# Tuning a minibinder against the bacterial beta sliding clamp

The target is the bacterial beta sliding clamp, the ring-shaped protein that holds DNA polymerase on DNA during replication. The site addressed here is built mostly from loops and combines nonpolar patches with polar and charged side chains.

Target sequence: MKITILKENLSKGLNIIGRIVSTRGSLEVLSNILIKTEKGRVCLSATNLEVGINYMVGAKVESDGAITVPARLFSELINSLPGEKVTLELEGDTLRIKSDNYQSNIKGISADEFPLIPEIKTNKVCAIKSVVLKDAINLVVFAAATDDTRPVLAGVYIKIDGQKLTLATTDSYRLAEKIVDLGASAKTKKTELIIPAKTLLELGRILGELAEEETVNIYLSENQILFEANGLDFISRLIEGQFPNYKQIIPESSDTKSKVAKEEFLSAVKIASLFARENANSIKVSVKSKGEIIIDSQGSQIGDNKAKIRANVTGKDGEASFNGKYIIDALNAIREPEISLEISGKLNPGVINSTKDKGYIYIIMPLRN

Starting binder, a helical design of 77 residues: MKLHEYFEEHPDRFDDFMEFYGISEEELLQALKDFEDGDYENLNEDDLLLITQVAADLLLDYGYNFKEFRKRIRKLQ

Predicted structure:
């Protein structure tokens, strides 16, 4: 193998695939990345056996070959080089790296020891813009369960039906749902599946490295899903099981609706939460029909906090207590400057929406006073 | 599955409920049984809130008619 490649393009590819590199000691090659020539280009690959990534990079290929090299060492070397171009030359299992006046040798592991990343490009189920998918992931991924005792809830529910793509997560204390309208011309195949939330979080970060208008094509096999975009293949195993009928938890109506500036509500909740850490992060939220919201930490041994902010309120006065961290999570995810907060007494879930994003709903179960 | 049976399958969830909601195992189980038997006289708003959270957990882990549960709760408000 002998190739010449732009350092900037190589660095980007290494940053993308390096996100899933294993640091486990049981299989040494999993801490390596695969570098392989393919049809006059270079494919960079990494896997942790749950997730596989292929990323194609343009290069001048003088001769074909393949090798695996330590991901961290190689990435740090390439990022440190000052030159614009890097020449990679393979001799046996040693990769020689040249750029300007710098030369390095890295001992690799044979490409034959690198696990196969499956090809599953036969059943396309959806296409979506990169920025739209990234934003949908960010709106829901944080609400998935984080423990191992409820494996279906540690995933993101995905439903594709007609012109709609639905993502949903819950940990039983809060729930997030984003419905994406794919447009009247969308060609989809009806499907339901569950992807590990940790995996989809990494995909969301990788999509941030792509141009916003890039199309992501989604392919499905019996037990795996592929997200494909301009030289990127991101392959994940699916979670087995059936996602619960979470729509039953979503309130059909509310007694109190308020529209409020997101940053004002976020600041008030963040400040009140400083005084609620020893009290299960409990924040009392009181919506007054006269057009204000009162956020109260409800007092502790260390002190208390109270804030009043203006809001456009419809309906009657309402109040309930919530975990302030769960409010902050949603408000950090919502990009729009105005949100809707709905309350139906102390026993019913609180609802947070964006006033501009009709496809998003976030539900928080109330706390005891 | 009945609401009070949920914790027989998930005893680890009792510790979470007791830590987050500040209730004893005996109090929670009694409230769940009272609600299931229709004995609403001894249930306050805090009890109904906890029962609602258990109903949500039961829905999400095993399936439950949460819409019918919500109708029963709403009649008590």
């Amino acid at each position: 193998m002998k190739i010449t490649i732009l350092k900037e393009n190589l660095s980007k590819g290494l940053n993308i695939i390096g996100r899933i590199v294993s640091t486990r000691g049981s299989l040494e090659v999993l801490s390596n990345i695969l570098i392989k020539t393919e049809k006059g280009r270079v494919c960079l690959s990494a896997t942790n056996l749950e997730v596989g990534i292929n990323y194609m990079v343009g290069a001048k290929v003088e001769s074909d070959g393949a090798i695996t090299v330590p991901a961290r060492l190689f990435s740090e070397l390439i990022n440190s080089l000052p030159g614009e171009k890097v020449t990679l030359e393979l001799e046996g299992d040693t990769l020689r790296i040249k750029s300007d006046n710098y030369q390095s040798n890295i001992k690799g592991i044979s490409a034959d020891e690198f696990p196969l990343i499956p090809e599953i490009k036969t059943n396309k189920v959806c296409a979506i813009k990169s920025v739209v998918l990234k934003d949908a992931i960010n709106l829901v991924v944080f609400a998935a369960a984080t423990d191992d005792t409820r494996p279906v809830l540690a995933g993101v529910y995905i439903k594709i039906d007609g012109q709609k793509l639905t993502l949903a997560t819950t940990d039983s204390y809060r729930l997030a749902e984003k419905i994406v309208d794919l447009g009247a011309s969308a060609k989809t195949k009806k499907t339901e599946l569950i992807i590990p939330a940790k995996t989809l979080l990494e995909l969301g970060r990788i999509l941030g490295e792509l141009a916003e208008e890039e199309t992501v094509n989604i392919y499905l096999s019996e037990n795996q899903i592929l997200f494909e975009a301009n030289g990127l293949d991101f392959i994940s195993r699916l979670i087995e099981g059936q996602f619960p009928n979470y729509k039953q938890i979503i309130p059909e109506s509310s007694d109190t609706k308020s529209k409020v500036a997101k940053e004002e509500f976020l600041s008030a909740v963040k400040i009140a939460s400083l005084f609620a850490r020893e009290n299960a992060n409990s924040i009392k939220v009181s919506v007054k029909s006269k057009g204000e919201i009162i956020i109260d930490s409800q007092g502790s041994q260390i002190g208390d906090n109270k804030a009043k902010i203006r809001a456009n309120v419809t309906g009657k006065d309402g109040e309930a207590s919530f975990n302030g961290k769960y409010i902050i999570d949603a408000l950090n995810a919502i990009r729009e400057p105005e949100i809707s907060l709905e309350i139906s007494g102390k026993l019913n879930p609180g609802v947070i929406n964006s006033t501009k994003d009709k496809g998003y709903i976030y539900i928080i179960m109330p706390l005891r006073n | 599955m009945k609401l009070h049976e949920y914790f027989e399958e998930h005893p680890d969830r009792f510790d979470d409920f007791m830590e987050f909601y500040g209730i004893s195992e005996e109090e929670l189980l009694q409230a769940l049984k009272d609600f299931e038997d229709g004995d609403y006289e001894n249930l306050n708003e805090d009890d109904l809130l906890l029962i609602t959270q258990v109903a949500a957990d039961l829905l999400l882990d095993y399936g439950y008619n949460f819409k019918e549960f919500r109708k029963r709760i709403r009649k008590l408000q």

Every structure and every effect on binding described here is predicted by computation rather than measured.

At the start, binder helix 4 supplies much of the interface. Its Leu60 rests against target Thr170, Ser172, Pro244 and Ile249, while its Asp57 and Asp61 form salt bridges with target Arg150. Binder helix 2 meets target Tyr173, and helix 5 meets target Gln248. Each round applies replacements to the parent sequence, meaning the best design so far, and is judged against it.

## Round 1

R13E/F20Y/N65S/F66V ranks far worse than the starting design. The variant cannot be placed reliably, so only the parent's contacts offer clues. There, binder Arg13 hydrogen-bonds to target Ser172 and Tyr173, and binder Phe66 lies against target Gln248 and Ile249. Reversing the first residue's charge or shrinking the second could be costly. Binder Phe20 and Asn65 have little contact to lose.

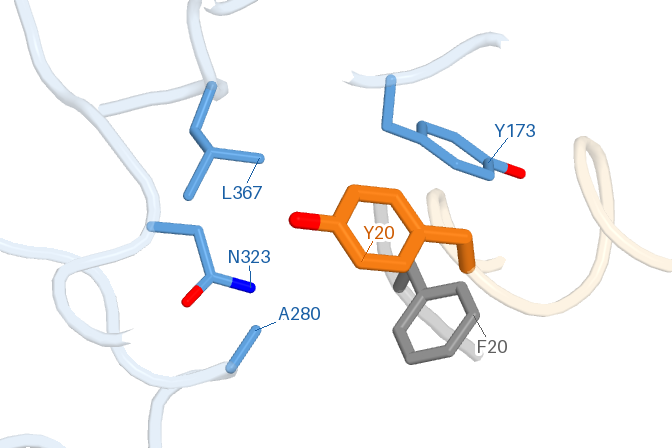
Binder F20Y near target Tyr173, Ala280, Asn323 and Leu367, with the old side chain gray, the new one orange and target residues blue. Each close-up shows one of several predicted models, with close polar atoms joined by dashes; the text follows the consensus of the predictions, so the two can differ.

## Round 2

With I73G/R74E, computed binding goes down. In binder helix 5, position 73 only grazes target Leu347 before and after, and position 74 has no lasting contact. Binder Tyr21 shifts its packing from target Tyr173 to Arg368. Glycine may destabilize the helix, but the contacts give no clear explanation.

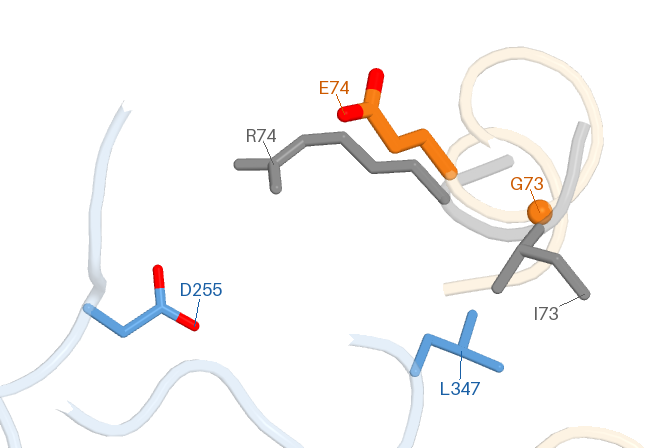
Binder I73G/R74E with target Asp255 and Leu347.

## Round 3

K67V/Q77N comes out ahead in the prediction and becomes the parent sequence. Binder Val67 keeps lysine's packing and backbone hydrogen bond with target Gln248, so these need no positive charge. The binder's terminal Asn77 loosens its contact with target Leu347.

Elsewhere, binder Asp16 and Phe17 gain hydrogen bonds to target Tyr173 and binder Phe20 reaches target Asn323, while binder Leu49 and Gln53 lose some contacts. The benefit may come from this resettling, and neither replacement can be credited alone.

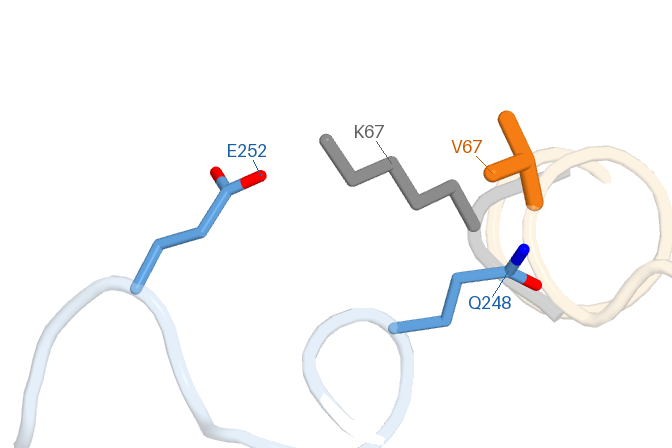
Binder K67V with target Gln248 and Glu252.

## Round 4

E19I/E27D is a far poorer predicted binder. Glu27, in binder helix 3, forms a salt bridge with target Arg368 that aspartate, one methylene shorter, apparently cannot reach. Binder position 19 gives up only a glancing contact with target Ala280. Binder Phe17 and Phe20 also lose contacts with target Tyr173, so the damage may extend beyond the salt bridge.

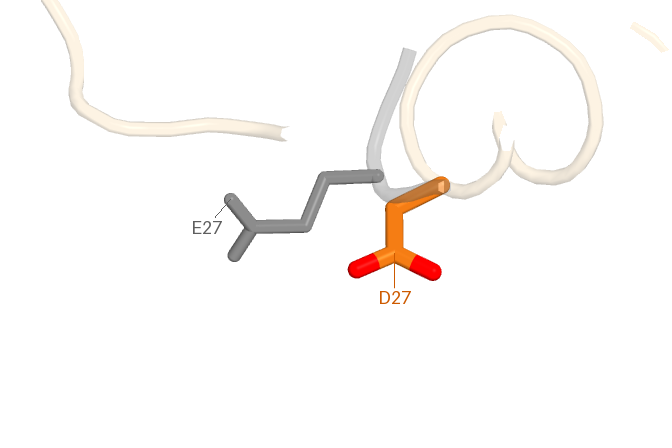
Binder E27D, with the old binder laid onto the new pose and no target residue close enough to draw.

## Round 5

D15E/L60I/N77Q ranks better and is carried forward. Binder Ile60 retains contact with target Ser172 and Pro244 and exchanges Tyr246 for Leu153 and Thr170, possibly a snugger nonpolar fit. Binder position 15 stays off the interface, and the restored Gln77 just brushes target Leu347. Since binder Arg13 and Asp57 also lose hydrogen bonds to target Ser172, the source of the gain is uncertain.

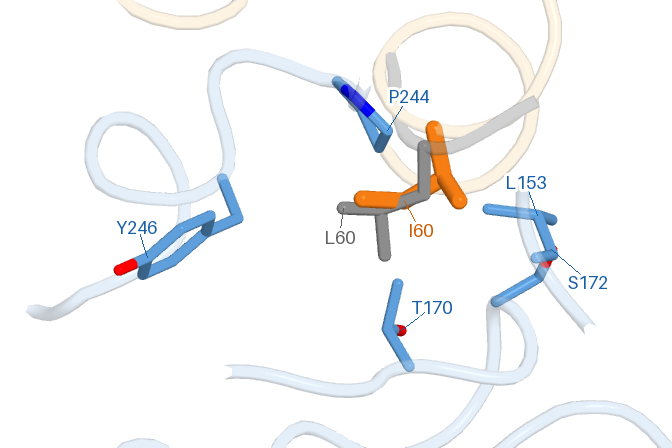
Binder L60I with target Leu153, Thr170, Ser172, Pro244 and Tyr246.

## Round 6

R13Y/D57L/N65Q falls far behind in the prediction. Binder Arg13 lies against target Arg150, despite their like charges, and hydrogen-bonds to target Tyr173; tyrosine here does neither. Binder Leu57 gains packing with target Ser172 and Tyr173, but may cover their hydroxyl groups without offering a partner. Binder loop position 65 remains marginal.

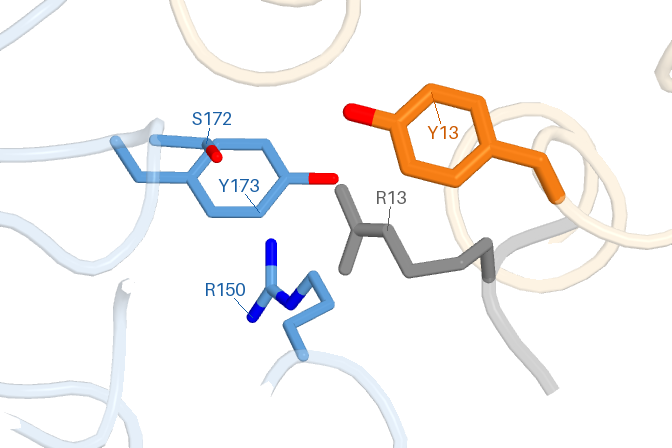
Binder R13Y with target Arg150, Ser172 and Tyr173.

## Round 7

By the score, E27R/A56R/L59G/R74Q is far inferior, and no dependable pose emerges. Binder Arg27 puts a positive charge where glutamate pairs with target Arg368. In binder helix 4, Arg56 brings bulk and charge where alanine meets target Met365, and Gly59 removes the side chain that covers target Gln248 and Ile249. Any of these could be responsible, whereas binder Arg74 has only a faint contact with target Glu252 to lose.

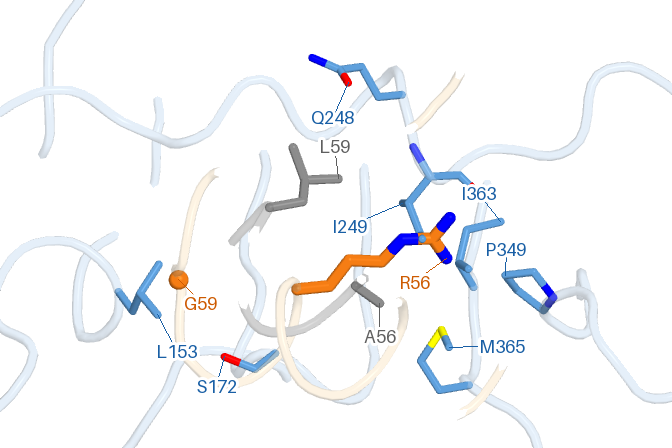
Binder A56R/L59G, laid onto the earlier design's pose, with target residues including Gln248, Ile249 and Met365.

## Round 8

Computed binding drops sharply with T52M/V67R. Binder Met52 reaches target Leu347, Asn348, Met365 and Pro366, a patch threonine hardly meets. Binder Arg67 stays against target Gln248 but lacks valine's backbone hydrogen bond. Binder helix 2 also loses hydrogen bonds to target Tyr173 and packing with Asn323, suggesting that losses elsewhere can outweigh added local contact.

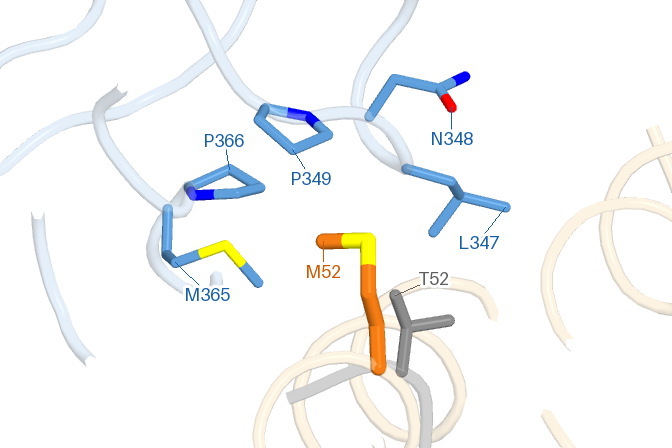
Binder T52M with target Leu347, Asn348, Pro349, Met365 and Pro366.

## Round 9

R13Y/F20W/A56V ranks far worse. Binder Phe20 fits among target Tyr173, Asn323, Tyr326 and Leu367, whereas the larger tryptophan meets only Ala280 and Leu367. Binder Tyr13 keeps the hydrogen bond to target Tyr173 this time, but again leaves Arg150. Binder Val56 adds target Ser172 to alanine's contact with Met365. A disturbed helix 2 is a plausible cause.

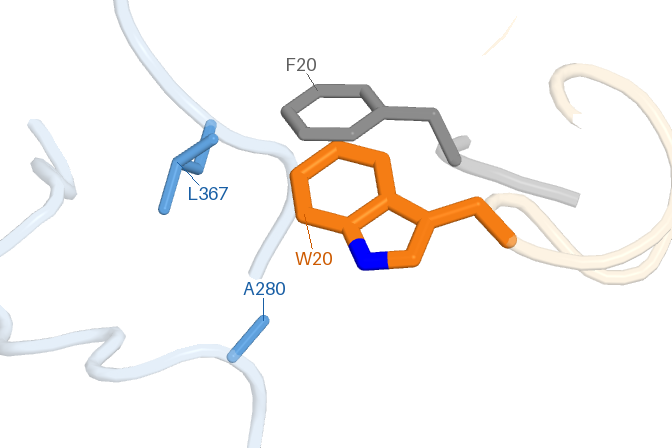
Binder F20W with target Ala280 and Leu367, the old binder laid onto the new pose.

## Round 10

E25K/T52M/A56V/I60L is a better predicted binder and becomes the parent sequence. Binder Met52 covers target Leu347, Met365 and Pro366, and one helical turn along, Val56 meets target Ser172 and Met365. Binder Leu60 keeps isoleucine's partners, and Lys25 is off the interface. Helix 2 trades its hydrogen bonds to target Tyr173 for packing through binder Phe17, while binder Phe20 gains target Asn279 and Ala280.

Fuller nonpolar packing around target Met365 may explain the gain. T52M and A56V each appear earlier in a losing variant, so a group's outcome need not apply to each member.

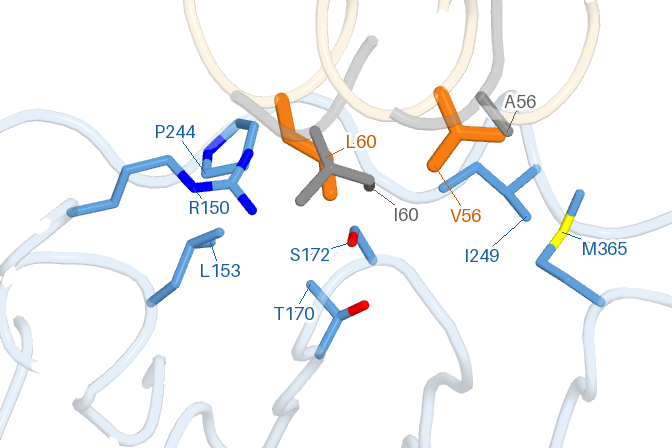
Binder I60L/A56V with target residues including Leu153, Thr170, Ser172, Pro244 and Met365.

## Round 11

D46I/L60V/Y64F/V67H comes out far behind in the prediction. Binder Ile46 cannot form aspartate's salt bridge with target Arg368, and the shorter Val60 no longer reaches target Thr170. Binder positions 64 and 67 both lose backbone hydrogen bonds to target Gln248, which suggests that the main chain has moved. A new salt bridge from binder Glu45 to target Lys346 evidently does not compensate.

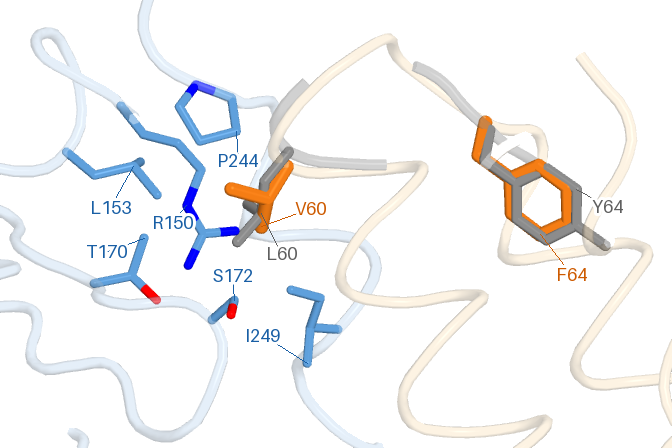
Binder L60V/Y64F with target residues including Leu153, Thr170, Pro244 and Ile249.

## Round 12

E45M/L60Q/D61H/V67A is far inferior by the score. Binder Gln60 gains hydrogen bonds to target Thr170 and Ser172, but these may not repay the cost of removing water from an amide in leucine's pocket. Binder His61 loses the salt bridge to target Arg150, and Ala67 nearly lets go of target Gln248. Binder Met45 does add packing with target Leu347.

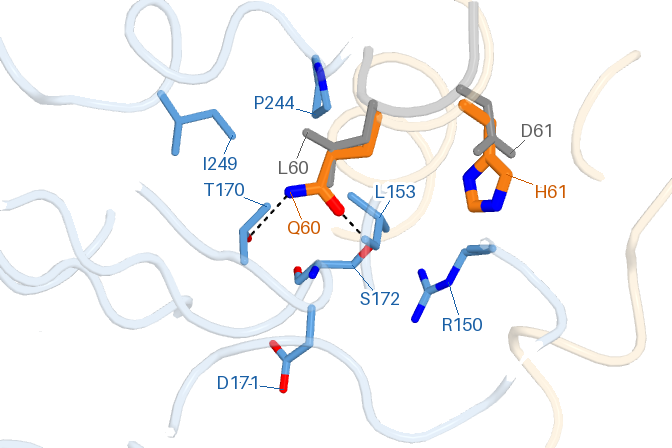
Binder L60Q/D61H with target residues including Arg150, Leu153, Thr170 and Ser172.

## Round 13

With D46T/L60R/I73R, computed binding falls steeply, and the binder's placement becomes uncertain. Binder Thr46 removes the charge that pairs with target Arg368, and Arg73 replaces a nonpolar partner of target Leu347. Binder Arg60 would put a long, positive side chain in a largely nonpolar pocket near target Arg150, a likely mismatch.

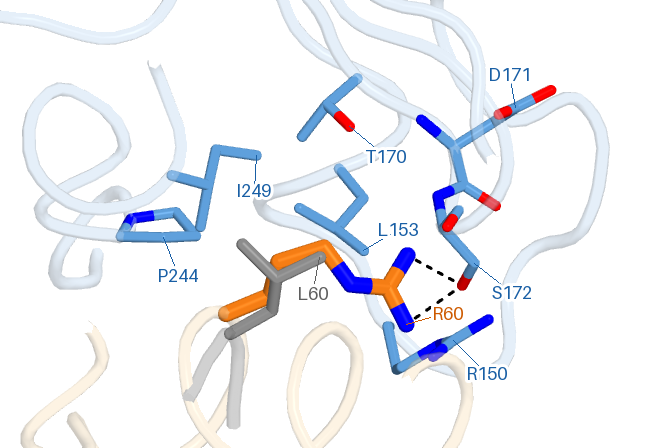
Binder L60R with target residues including Arg150, Leu153, Thr170 and Pro244.

## Round 14

P11S/V67R ranks about the same, and the parent sequence is retained. Binder position 11 has no persistent target contact. Binder Arg67 preserves valine's interactions with target Gln248 and adds a salt bridge to target Glu252, without evident benefit. Arginine thus seems tolerable here, where the backbone hydrogen bond lost in round 8 survives.

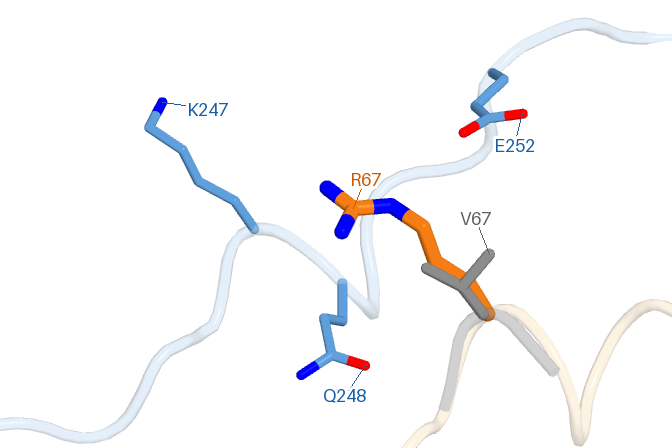
Binder V67R with target Lys247, Gln248 and Glu252.

## Round 15

R13Q/L48M/D57S/R70F is a much poorer predicted binder. Binder Gln13 leaves target Arg150, and Ser57 loses both the salt bridge to that residue and a hydrogen bond to target Ser172. Binder Phe70 lies against target Ile249 and Pro349 but cannot reproduce arginine's hydrogen bonds to the target backbone at Gln248 and Ile250. Binder Met48 still meets target Leu347, so the polar losses are the likelier cause, perhaps with reduced packing by binder Met52.

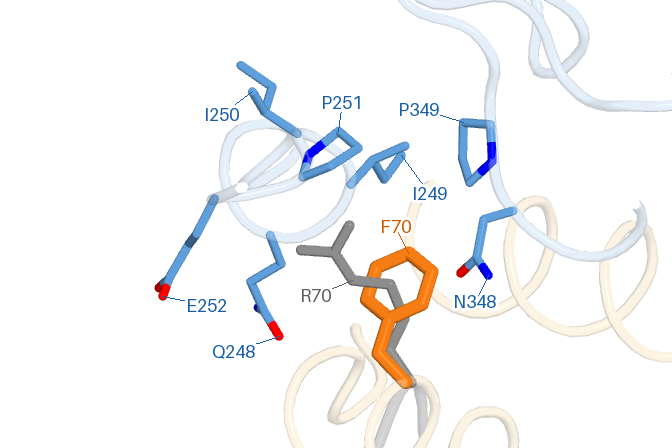
Binder R70F with target residues including Gln248, Ile249, Ile250 and Pro349.

## Round 16

F20Y/Y21F/L48M ranks worse. Binder Tyr20 loses contact with target Asn279. Binder Phe21 stays against target Arg368 but lacks the hydroxyl that presumably bonds to that residue's backbone. Binder Met48 keeps target Leu347, yet, as in round 15, binder Met52 loses it, hinting that the two methionines compete for space.

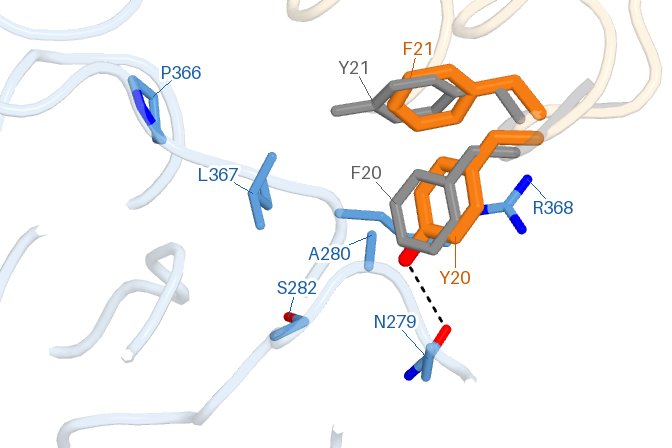
Binder F20Y/Y21F with target residues including Asn279, Ala280 and Arg368.

## The resulting design

The best design is that of round 10, which ranks far better than the start. Its net replacements are D15E/E25K/T52M/A56V/K67V, since positions 60 and 77 return to their original residues.

Final sequence: MKLHEYFEEHPDRFEDFMEFYGISKEELLQALKDFEDGDYENLNEDDLLLIMQVAVDLLLDYGYNFVEFRKRIRKLQ

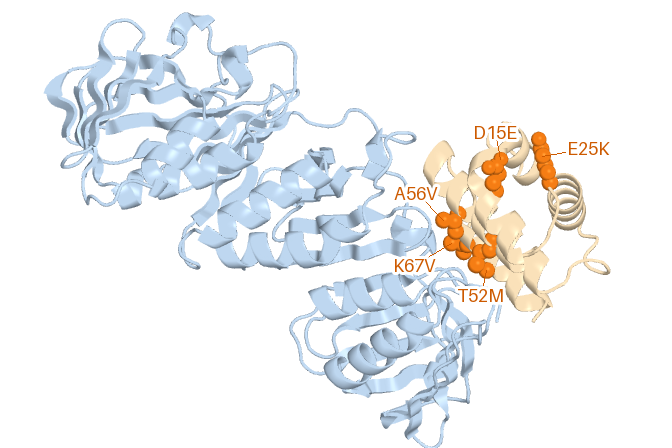
The whole final complex, with the target pale blue, the binder pale orange and side chains that differ from the start as orange spheres.

## What this target wants from a binder

The predictions favor a nonpolar face on binder helix 4: leucine or isoleucine at 60 for the target pocket of Leu153, Thr170 and Pro244, Leu59 for target Ile249, and Leu48, Leu49, Met52 and Val56 for the target patch around Leu347, Met365 and Pro366.

Around that face, they favor acidic binder residues at 57 and 61 for target Arg150 and at 46 for target Arg368, with glutamate retained at 27. Binder helix 2 does best with Arg13 and the aromatic Phe17, Phe20 and Tyr21. Target Gln248 is held by the binder backbone at 64, 66 and 67 and by the Arg70 side chain.

Because replacements come in groups, individual cautions are inferences. The predictions argue against a small, polar or charged residue at binder position 60, glycine in the interface helices, arginine at 56, and giving up salt bridges to target Arg150 or Arg368 for extra packing.